Biochemist: The target is a Zn-binding protein involved in type VI secretion, from Aquitalea.

Target sequence: MRFVIRQGCRITGRGEVVEGMVDGPTLLGIPVSFIGAKVRCDVCNRIGVIAMAGPRGTLGQNNIKGKTLALSGDLVLCRCPVHPRLIHDCQEWQVAT

Starting minibinder: QNQFERFEREARRSPESALRFGERVMRRIARRLARGNEIGEIIVETLFQVIFEGADEEELEIFREIAEDYGLDFDEVAEIALRMRRIYLRVQQ

Here is the predicted structure of the unmutated complex.
């Protein structure tokens, strides 16, 4: 079971998803995030990007406004030797994987 | 027939068929380029996906830096993903 990530979601370690879709859907008033979105990692002090990790389906699945939704457990590609993972903060939007 | 001709044939059948075939190409390229490195496969698959969807230049520069750190051929992934994107958009007109 995987949940949609929105702007402001935390990551393992320390950090925050800082980018959500412009003119895209919101989840309880907060923009949802997407694959390739920027994440601030406070452990390595770098801006990373969300990468697809774990079950997801086909290319373009969960595509909204030309972006693929970021899901709980997706990776943050920053400079840490162990890459952080996204932590959802809302369970109202679940994606079957 | 090469992968782009097959991708175009699938796109003429349906958008869904094209995306399923494109995913197979993406995963095959990721396995080849990353040579079994799990994080490397994730990087290649993600890069392919975001380019196919039309990532902006700032996102692509971050991915280029990461790919270079892992010794991955950013330009090869980008070339293939962009060509598939062009076919996809053209056929869907």
């Amino acid at each position: 079971m995987r949940f949609v990530i929105r702007q402001g979601c935390r990551i393992t370690g320390r950090g925050e998803v800082v980018e959500g879709m412009v003119d895209g859907p919101t989840l309880l008033g907060i923009p949802v995030s997407f694959i390739g979105a920027k994440v601030r990692c406070d452990v390595c002090n770098r801006i990373g990007v969300i990468a697809m990790a774990g079950p997801r389906g086909t290319l373009g699945q969960n595509n909204i406004k030309g972006k693929t939704l970021a899901l709980s457990g997706d990776l943050v590609l920053c400079r840490c030797p162990v890459h952080p993972r996204l932590i959802h903060d809302c369970q109202e939007w679940q994606v079957a994987t | 027939q090469n992968q782009f001709e097959r991708f175009e044939r699938e796109a003429r059948r349906s958008p869904e068929s094209a995306l399923r075939f494109g995913e197979r190409v993406m995963r095959r390229i990721a396995r080849r380029l990353a040579r079994g490195n799990e994080i490397g496969e994730i990087i290649v698959e993600t890069l392919f996906q975001v380019i196919f969807e039309g990532a902006d230049e700032e996102e692509l520069e971050i991915f280029r830096e990461i790919a270079e750190d892992y010794g991955l051929d950013f330009d090869e992934v980008a070339e293939i993903a962009l060509r598939m994107r062009r076919i996809y958009l053209r056929v869907q007109q």

Structural biologist: Every structure and binding effect here is computed, not measured.

Biochemist: Would ordering Glu65→Asp give me a better binder?

Structural biologist: No, a predicted equivalent. The shorter side chain on helix 4 loses its salt bridge to target Arg79, which seems dispensable. The starting design remains the parent, our best so far.

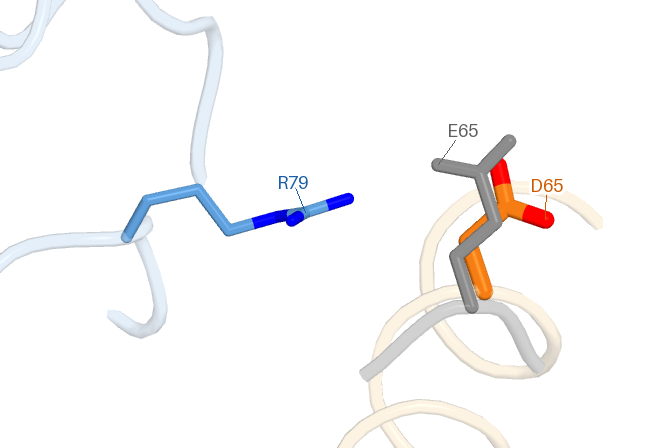
Glu65→Asp near target Arg79, with the old side chain gray, the new one orange and target residues blue. In every panel, a dashed line is a polar contact in that particular model; only those that persist from model to model count as bonds in the text.

Biochemist: Does Thr46→His reduce affinity?

Structural biologist: Yes, predicted affinity falls sharply. Thr46, on helix 3, rests against target Ala51 and hydrogen-bonds to the target's Met52 backbone. The mutant cannot be placed reliably, perhaps because the ring is too bulky.

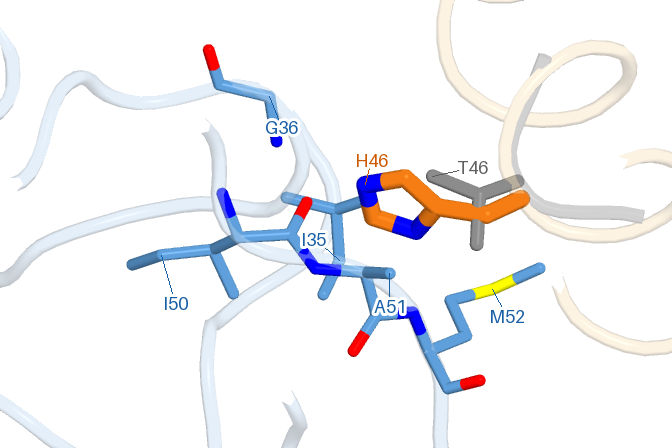
Thr46→His overlaid on the parent's pose, near target Ile35, Ala51 and Met52.

Biochemist: What's the binding verdict on Arg27→Glu?

Structural biologist: Indifferent: no real change is predicted. Arg27, on helix 2, only grazes target Gly57, and glutamate finds no lasting partner.

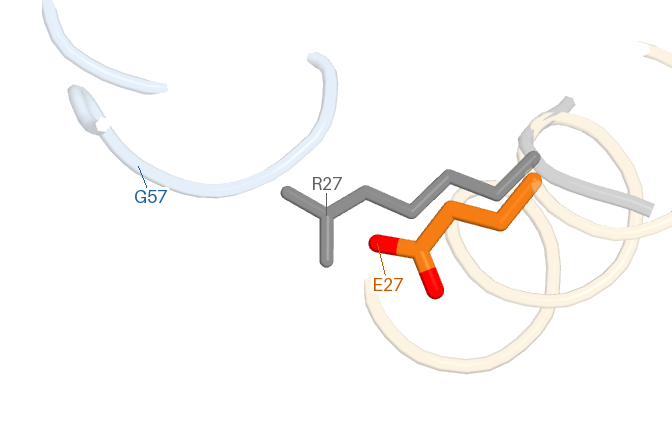
Arg27→Glu near target Gly57.

Biochemist: Would Ile66→Val give me a better binder?

Structural biologist: No, it is expected to bind similarly. Though one carbon smaller, valine keeps this helix 4 contact with target Leu77.

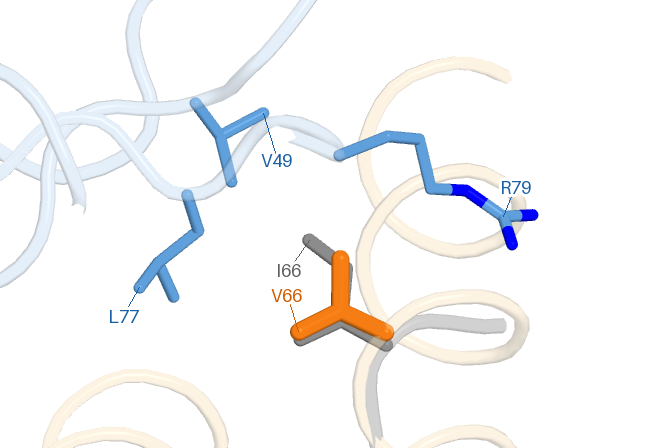
Ile66→Val with target Val49, Leu77 and Arg79.

Biochemist: Does Arg27→Trp reduce affinity?

Structural biologist: No, computed affinity holds steady. The large ring makes no stable contact where arginine brushes target Gly57, so this position seems peripheral.

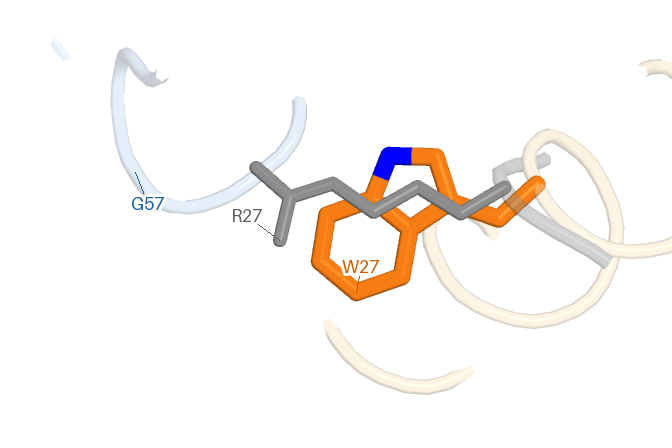
Arg27→Trp near target Gly57.

Biochemist: What's the verdict on Glu59→Gln?

Structural biologist: Favorable: much stronger predicted binding, making this the parent. Glu59, on helix 4, pairs with target Lys67 but lies near the target's negative Glu19. Neutral glutamine gives up the salt bridge and hydrogen-bonds to the backbone of target Gly36. That bond and relief from repulsion probably explain the gain. The binder's Gly54 backbone also bonds to target Lys67, though binder Asp56 now approaches Glu19.

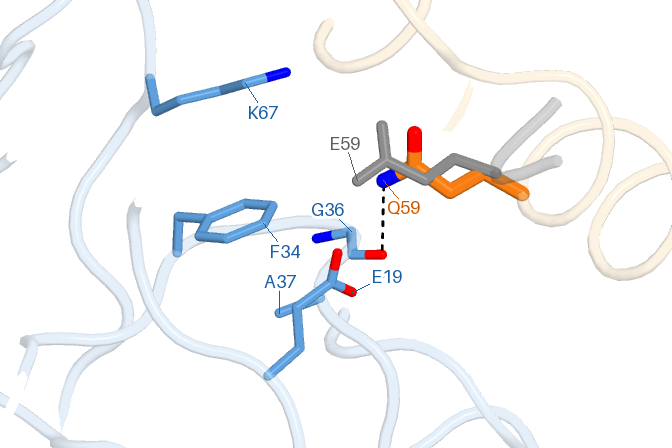
Glu59→Gln with target Glu19, Gly36 and Lys67.

Biochemist: Would combining Gln49→Gly, Glu53→Lys and Gln59→Ala improve on that?

Structural biologist: No, predicted binding is equivalent. Glycine loses contact with target Met52 and Thr68, and alanine loses the Gly36 bond. Lys53, on helix 3, drops glutamate's bond to target Asn63 but still bonds to Thr68, and reaches the target's Leu59 and Thr58 backbone. These and new contacts elsewhere may offset the losses. The parent stays.

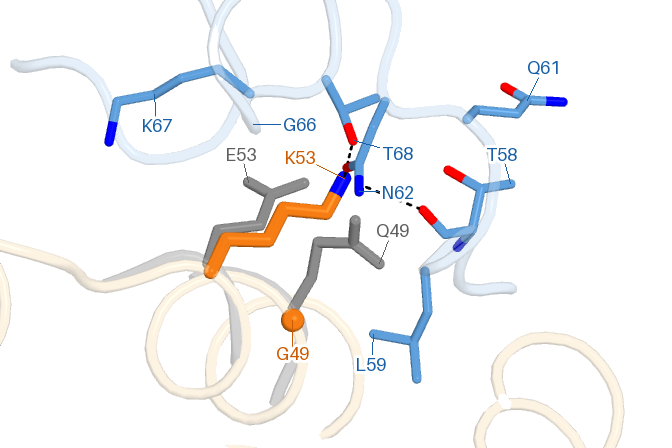
Glu53→Lys and Gln49→Gly with target Thr58, Leu59 and Thr68.

Biochemist: Does Glu53→Tyr reduce affinity?

Structural biologist: Yes, modelled affinity decreases. Tyrosine bonds to the backbone of target Leu59 but forfeits glutamate's hydrogen bonds to target Asn63 and Thr68. Binder Gly54 also lets go of target Lys67. The ring's packing apparently cannot replace that network.

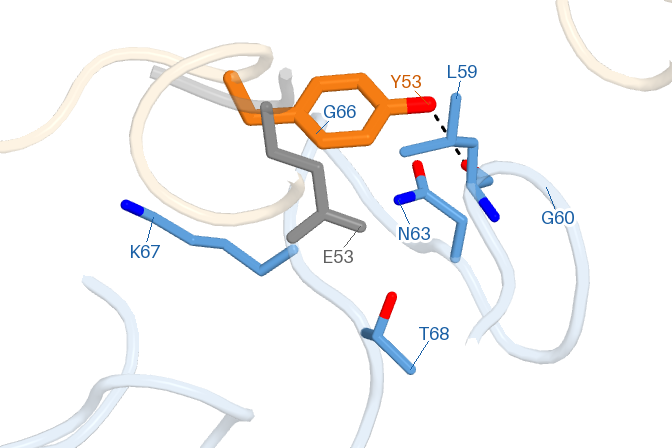
Glu53→Tyr with target Leu59, Asn63 and Thr68.

Biochemist: What's the verdict on Asp69→Tyr?

Structural biologist: Indifferent: predicted binding hardly moves. Helix 4 loses a salt bridge to target Arg79, while binder Tyr70 gains a hydrogen bond to target His83. Again, one bridge to Arg79 seems expendable.

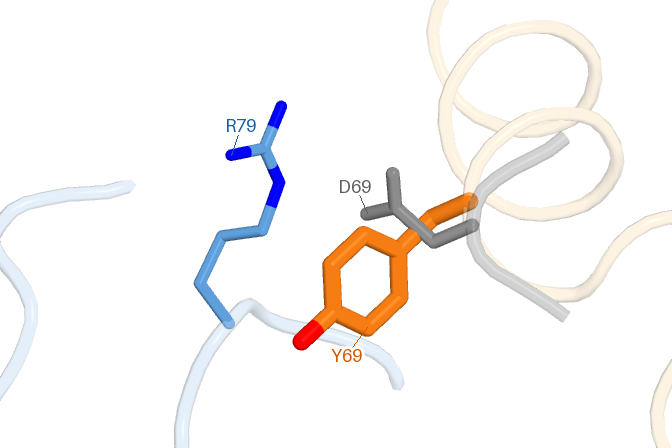
Asp69→Tyr near target Arg79.

Biochemist: Would ordering Thr46→Trp get me a better binder?

Structural biologist: No, a far worse one is predicted. No reliable binding arrangement emerges. Like histidine, tryptophan probably cannot fit where threonine meets target Ala51 and Met52.

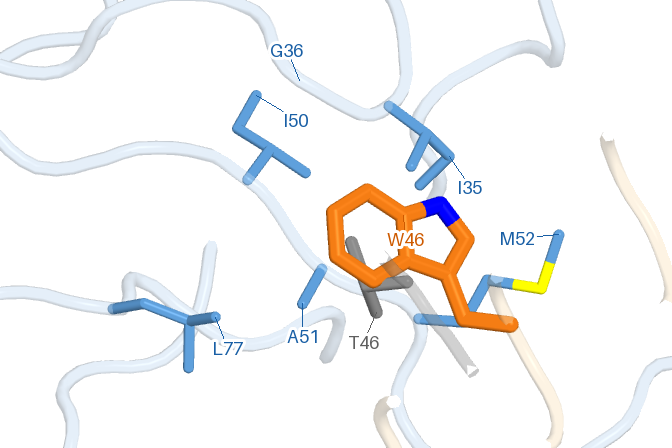
Thr46→Trp with target Ile35, Ala51, Met52 and Leu77.

Biochemist: Do Leu19→Arg, Glu41→Gln and Leu82→Glu together reduce affinity?

Structural biologist: No, predicted affinity increases, and all three enter the parent. Arg19, on helix 2, lies against target Leu59 as leucine does. Positions 41 and 82, on helices 3 and 5, have no lasting target contact before or after. Binder Glu65 gains a salt bridge to target Arg46, but the contacts don't reveal which edit helps.

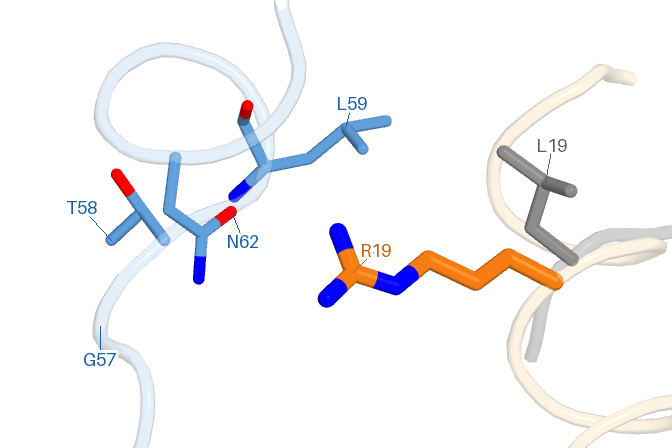
Leu19→Arg with target Thr58, Leu59 and Asn62.

Biochemist: What's the verdict on Thr46→Val, Asp56→Ser and Ile66→Met?

Structural biologist: Unfavorable: much weaker predicted binding. Valine still touches target Ala51 but has no hydroxyl for the target's Met52 backbone. Ser56, in a loop, sheds both the repulsion from target Glu19 and a salt bridge to target Lys38. Met66 keeps target Leu77 and adds Val49. I suspect the missing hydroxyl, though this mutant doesn't isolate it.

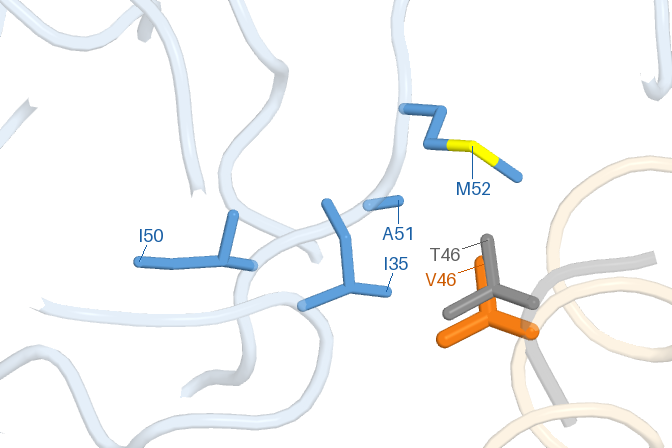
Thr46→Val with target Ile35, Ala51 and Met52.

Biochemist: Would Arg19→Tyr, Glu53→Leu and Glu58→Asp make a better binder?

Structural biologist: No, binding is expected to be far worse. Tyr19 retains contact with target Leu59, and Asp58, on helix 4, keeps the bridge to target Lys38 without the packing. Leucine's side chain cannot hydrogen-bond to target Asn63 or Thr68, a plausible contributor to the drop.

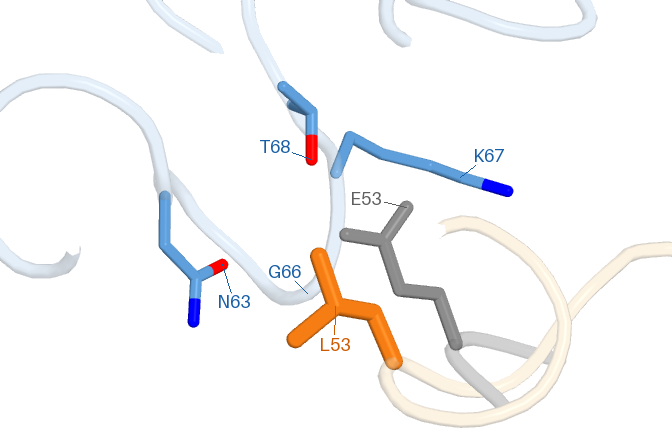
Glu53→Leu with target Asn63, Gly66, Lys67 and Thr68.

Biochemist: Do Ile43→Val, Glu53→Asp and Gln59→Met reduce affinity?

Structural biologist: Yes, computed affinity drops steeply. Val43, on helix 3, still meets target Leu77. Asp53 keeps the charge but seems too short to bond to target Asn63 and Thr68, and Met59 touches target Gly36 without a hydrogen bond. Either loss could matter.

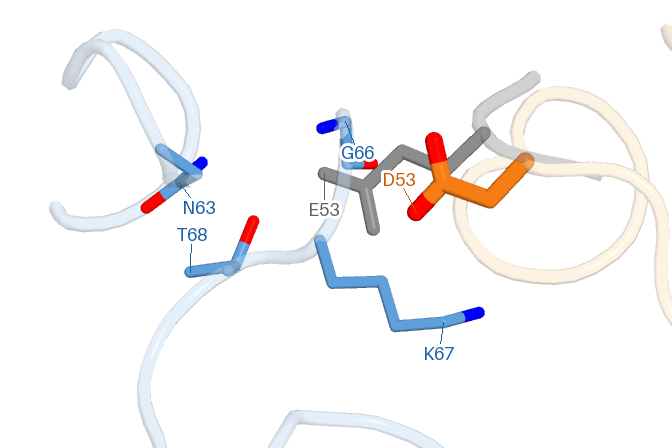
Glu53→Asp with target Asn63, Gly66, Lys67 and Thr68.

Biochemist: What's the verdict on Val50→Met, Glu53→Lys and Gly54→Asp?

Structural biologist: Unfavorable: far weaker modelled binding. Met50, on helix 3, only skims target Ile35, where valine packs. Lys53 turns from target Thr68 to Thr58, and loop residue 54 loses its backbone bond to target Lys67. Lys53 is tolerated in the earlier combination, so its companions may matter here.

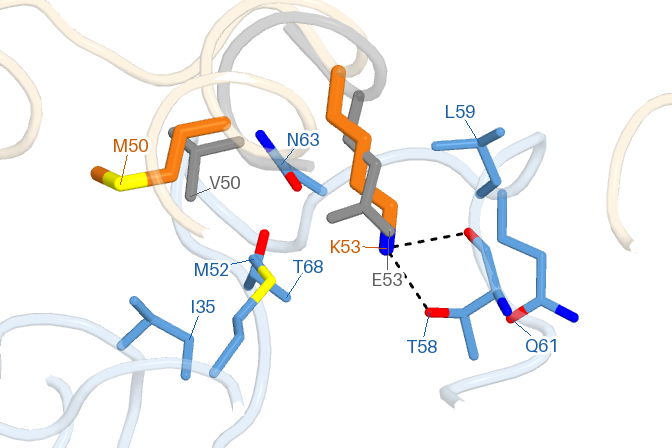
Glu53→Lys and Val50→Met, with the parent overlaid on the new pose, near target Ile35, Thr58 and Thr68.

Biochemist: Would ordering Thr46→Ser give me a better binder?

Structural biologist: Yes, a better one is predicted, and it becomes the parent. Serine keeps the contact with target Ala51 and the Met52 backbone bond. Binder Ile42, Ile62 and Phe63 gain packing against target Ala53, Ile47 and Leu77, respectively. Removing the methyl may let the helices settle more snugly.

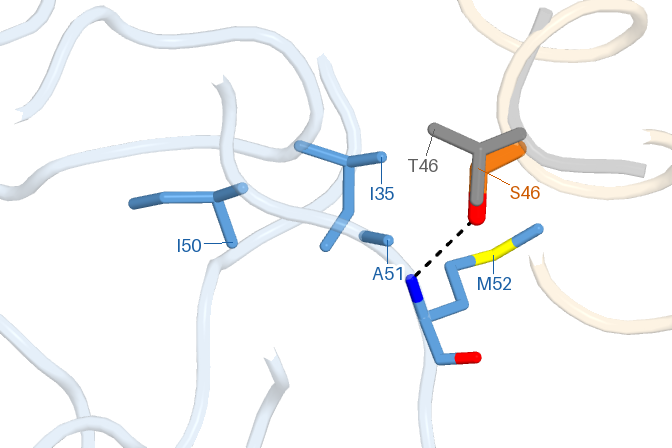
Thr46→Ser with target Ile35, Ala51 and Met52.

Biochemist: Does Ser46→Gly reduce affinity?

Structural biologist: Yes, predicted affinity falls greatly. Glycine loses hold of target Ala51 and Met52, and binder Met26 also leaves Met52. Small size alone seems insufficient, and glycine may loosen the helix too. Serine stays.

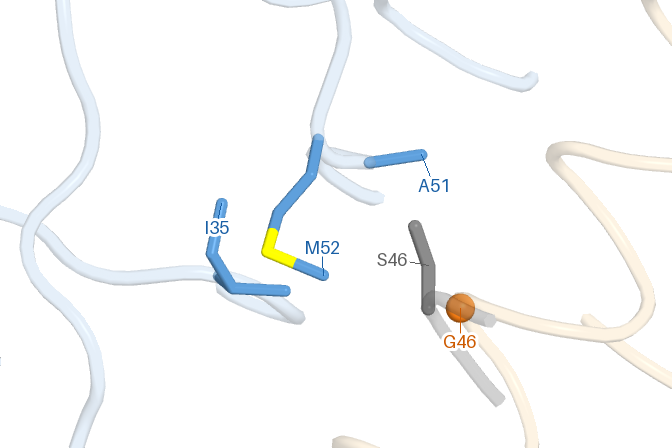
Ser46→Gly with target Ile35, Ala51 and Met52.

Biochemist: Which design is best overall?

Structural biologist: The one carrying Leu19→Arg, Glu41→Gln, Thr46→Ser, Glu59→Gln and Leu82→Glu. It is predicted to bind far better than the start, with a confidently modelled interface.

Final sequence: QNQFERFEREARRSPESARRFGERVMRRIARRLARGNEIGQIIVESLFQVIFEGADEEQLEIFREIAEDYGLDFDEVAEIAERMRRIYLRVQQ

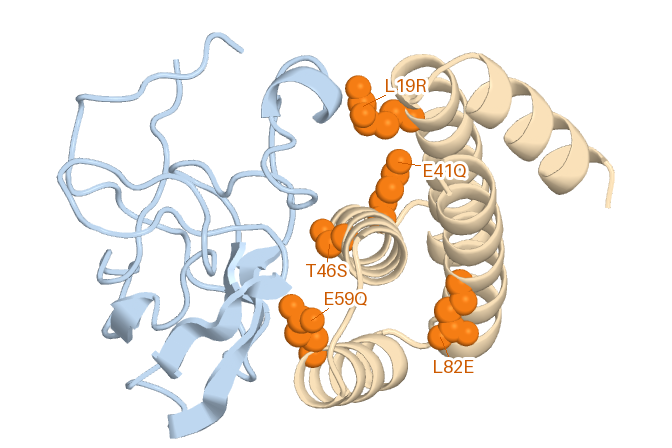
The final complex, with the target pale blue, the binder pale orange and side chains that differ from the start as orange spheres.

Biochemist: What does this target want from a binder?

Structural biologist: The predictions favor hydrophobic packing from helices 3 and 4, with well-placed hydrogen bonds. Binder Ile42, Ile43, Val50, Ile62, Phe63 and Ile66 cover a target surface including Ile35, Val49, Leu75 and Leu77.

On the binder, position 46 does best with a small hydroxyl side chain for the target's Met52 backbone, serine ahead of threonine. Position 59 favors neutral glutamine, bonding to target Gly36. Glutamate suits position 53, reaching target Asn63 and Thr68, although lysine passes in one combination. Position 27 is tolerant, and either salt bridge to target Arg79 can go individually.

The predictions argue against rings or glycine at 46, glutamate at 59 beside target Glu19, and tyrosine at 53. Valine at 46 and leucine or aspartate at 53 also look risky, though that evidence comes only from combined edits.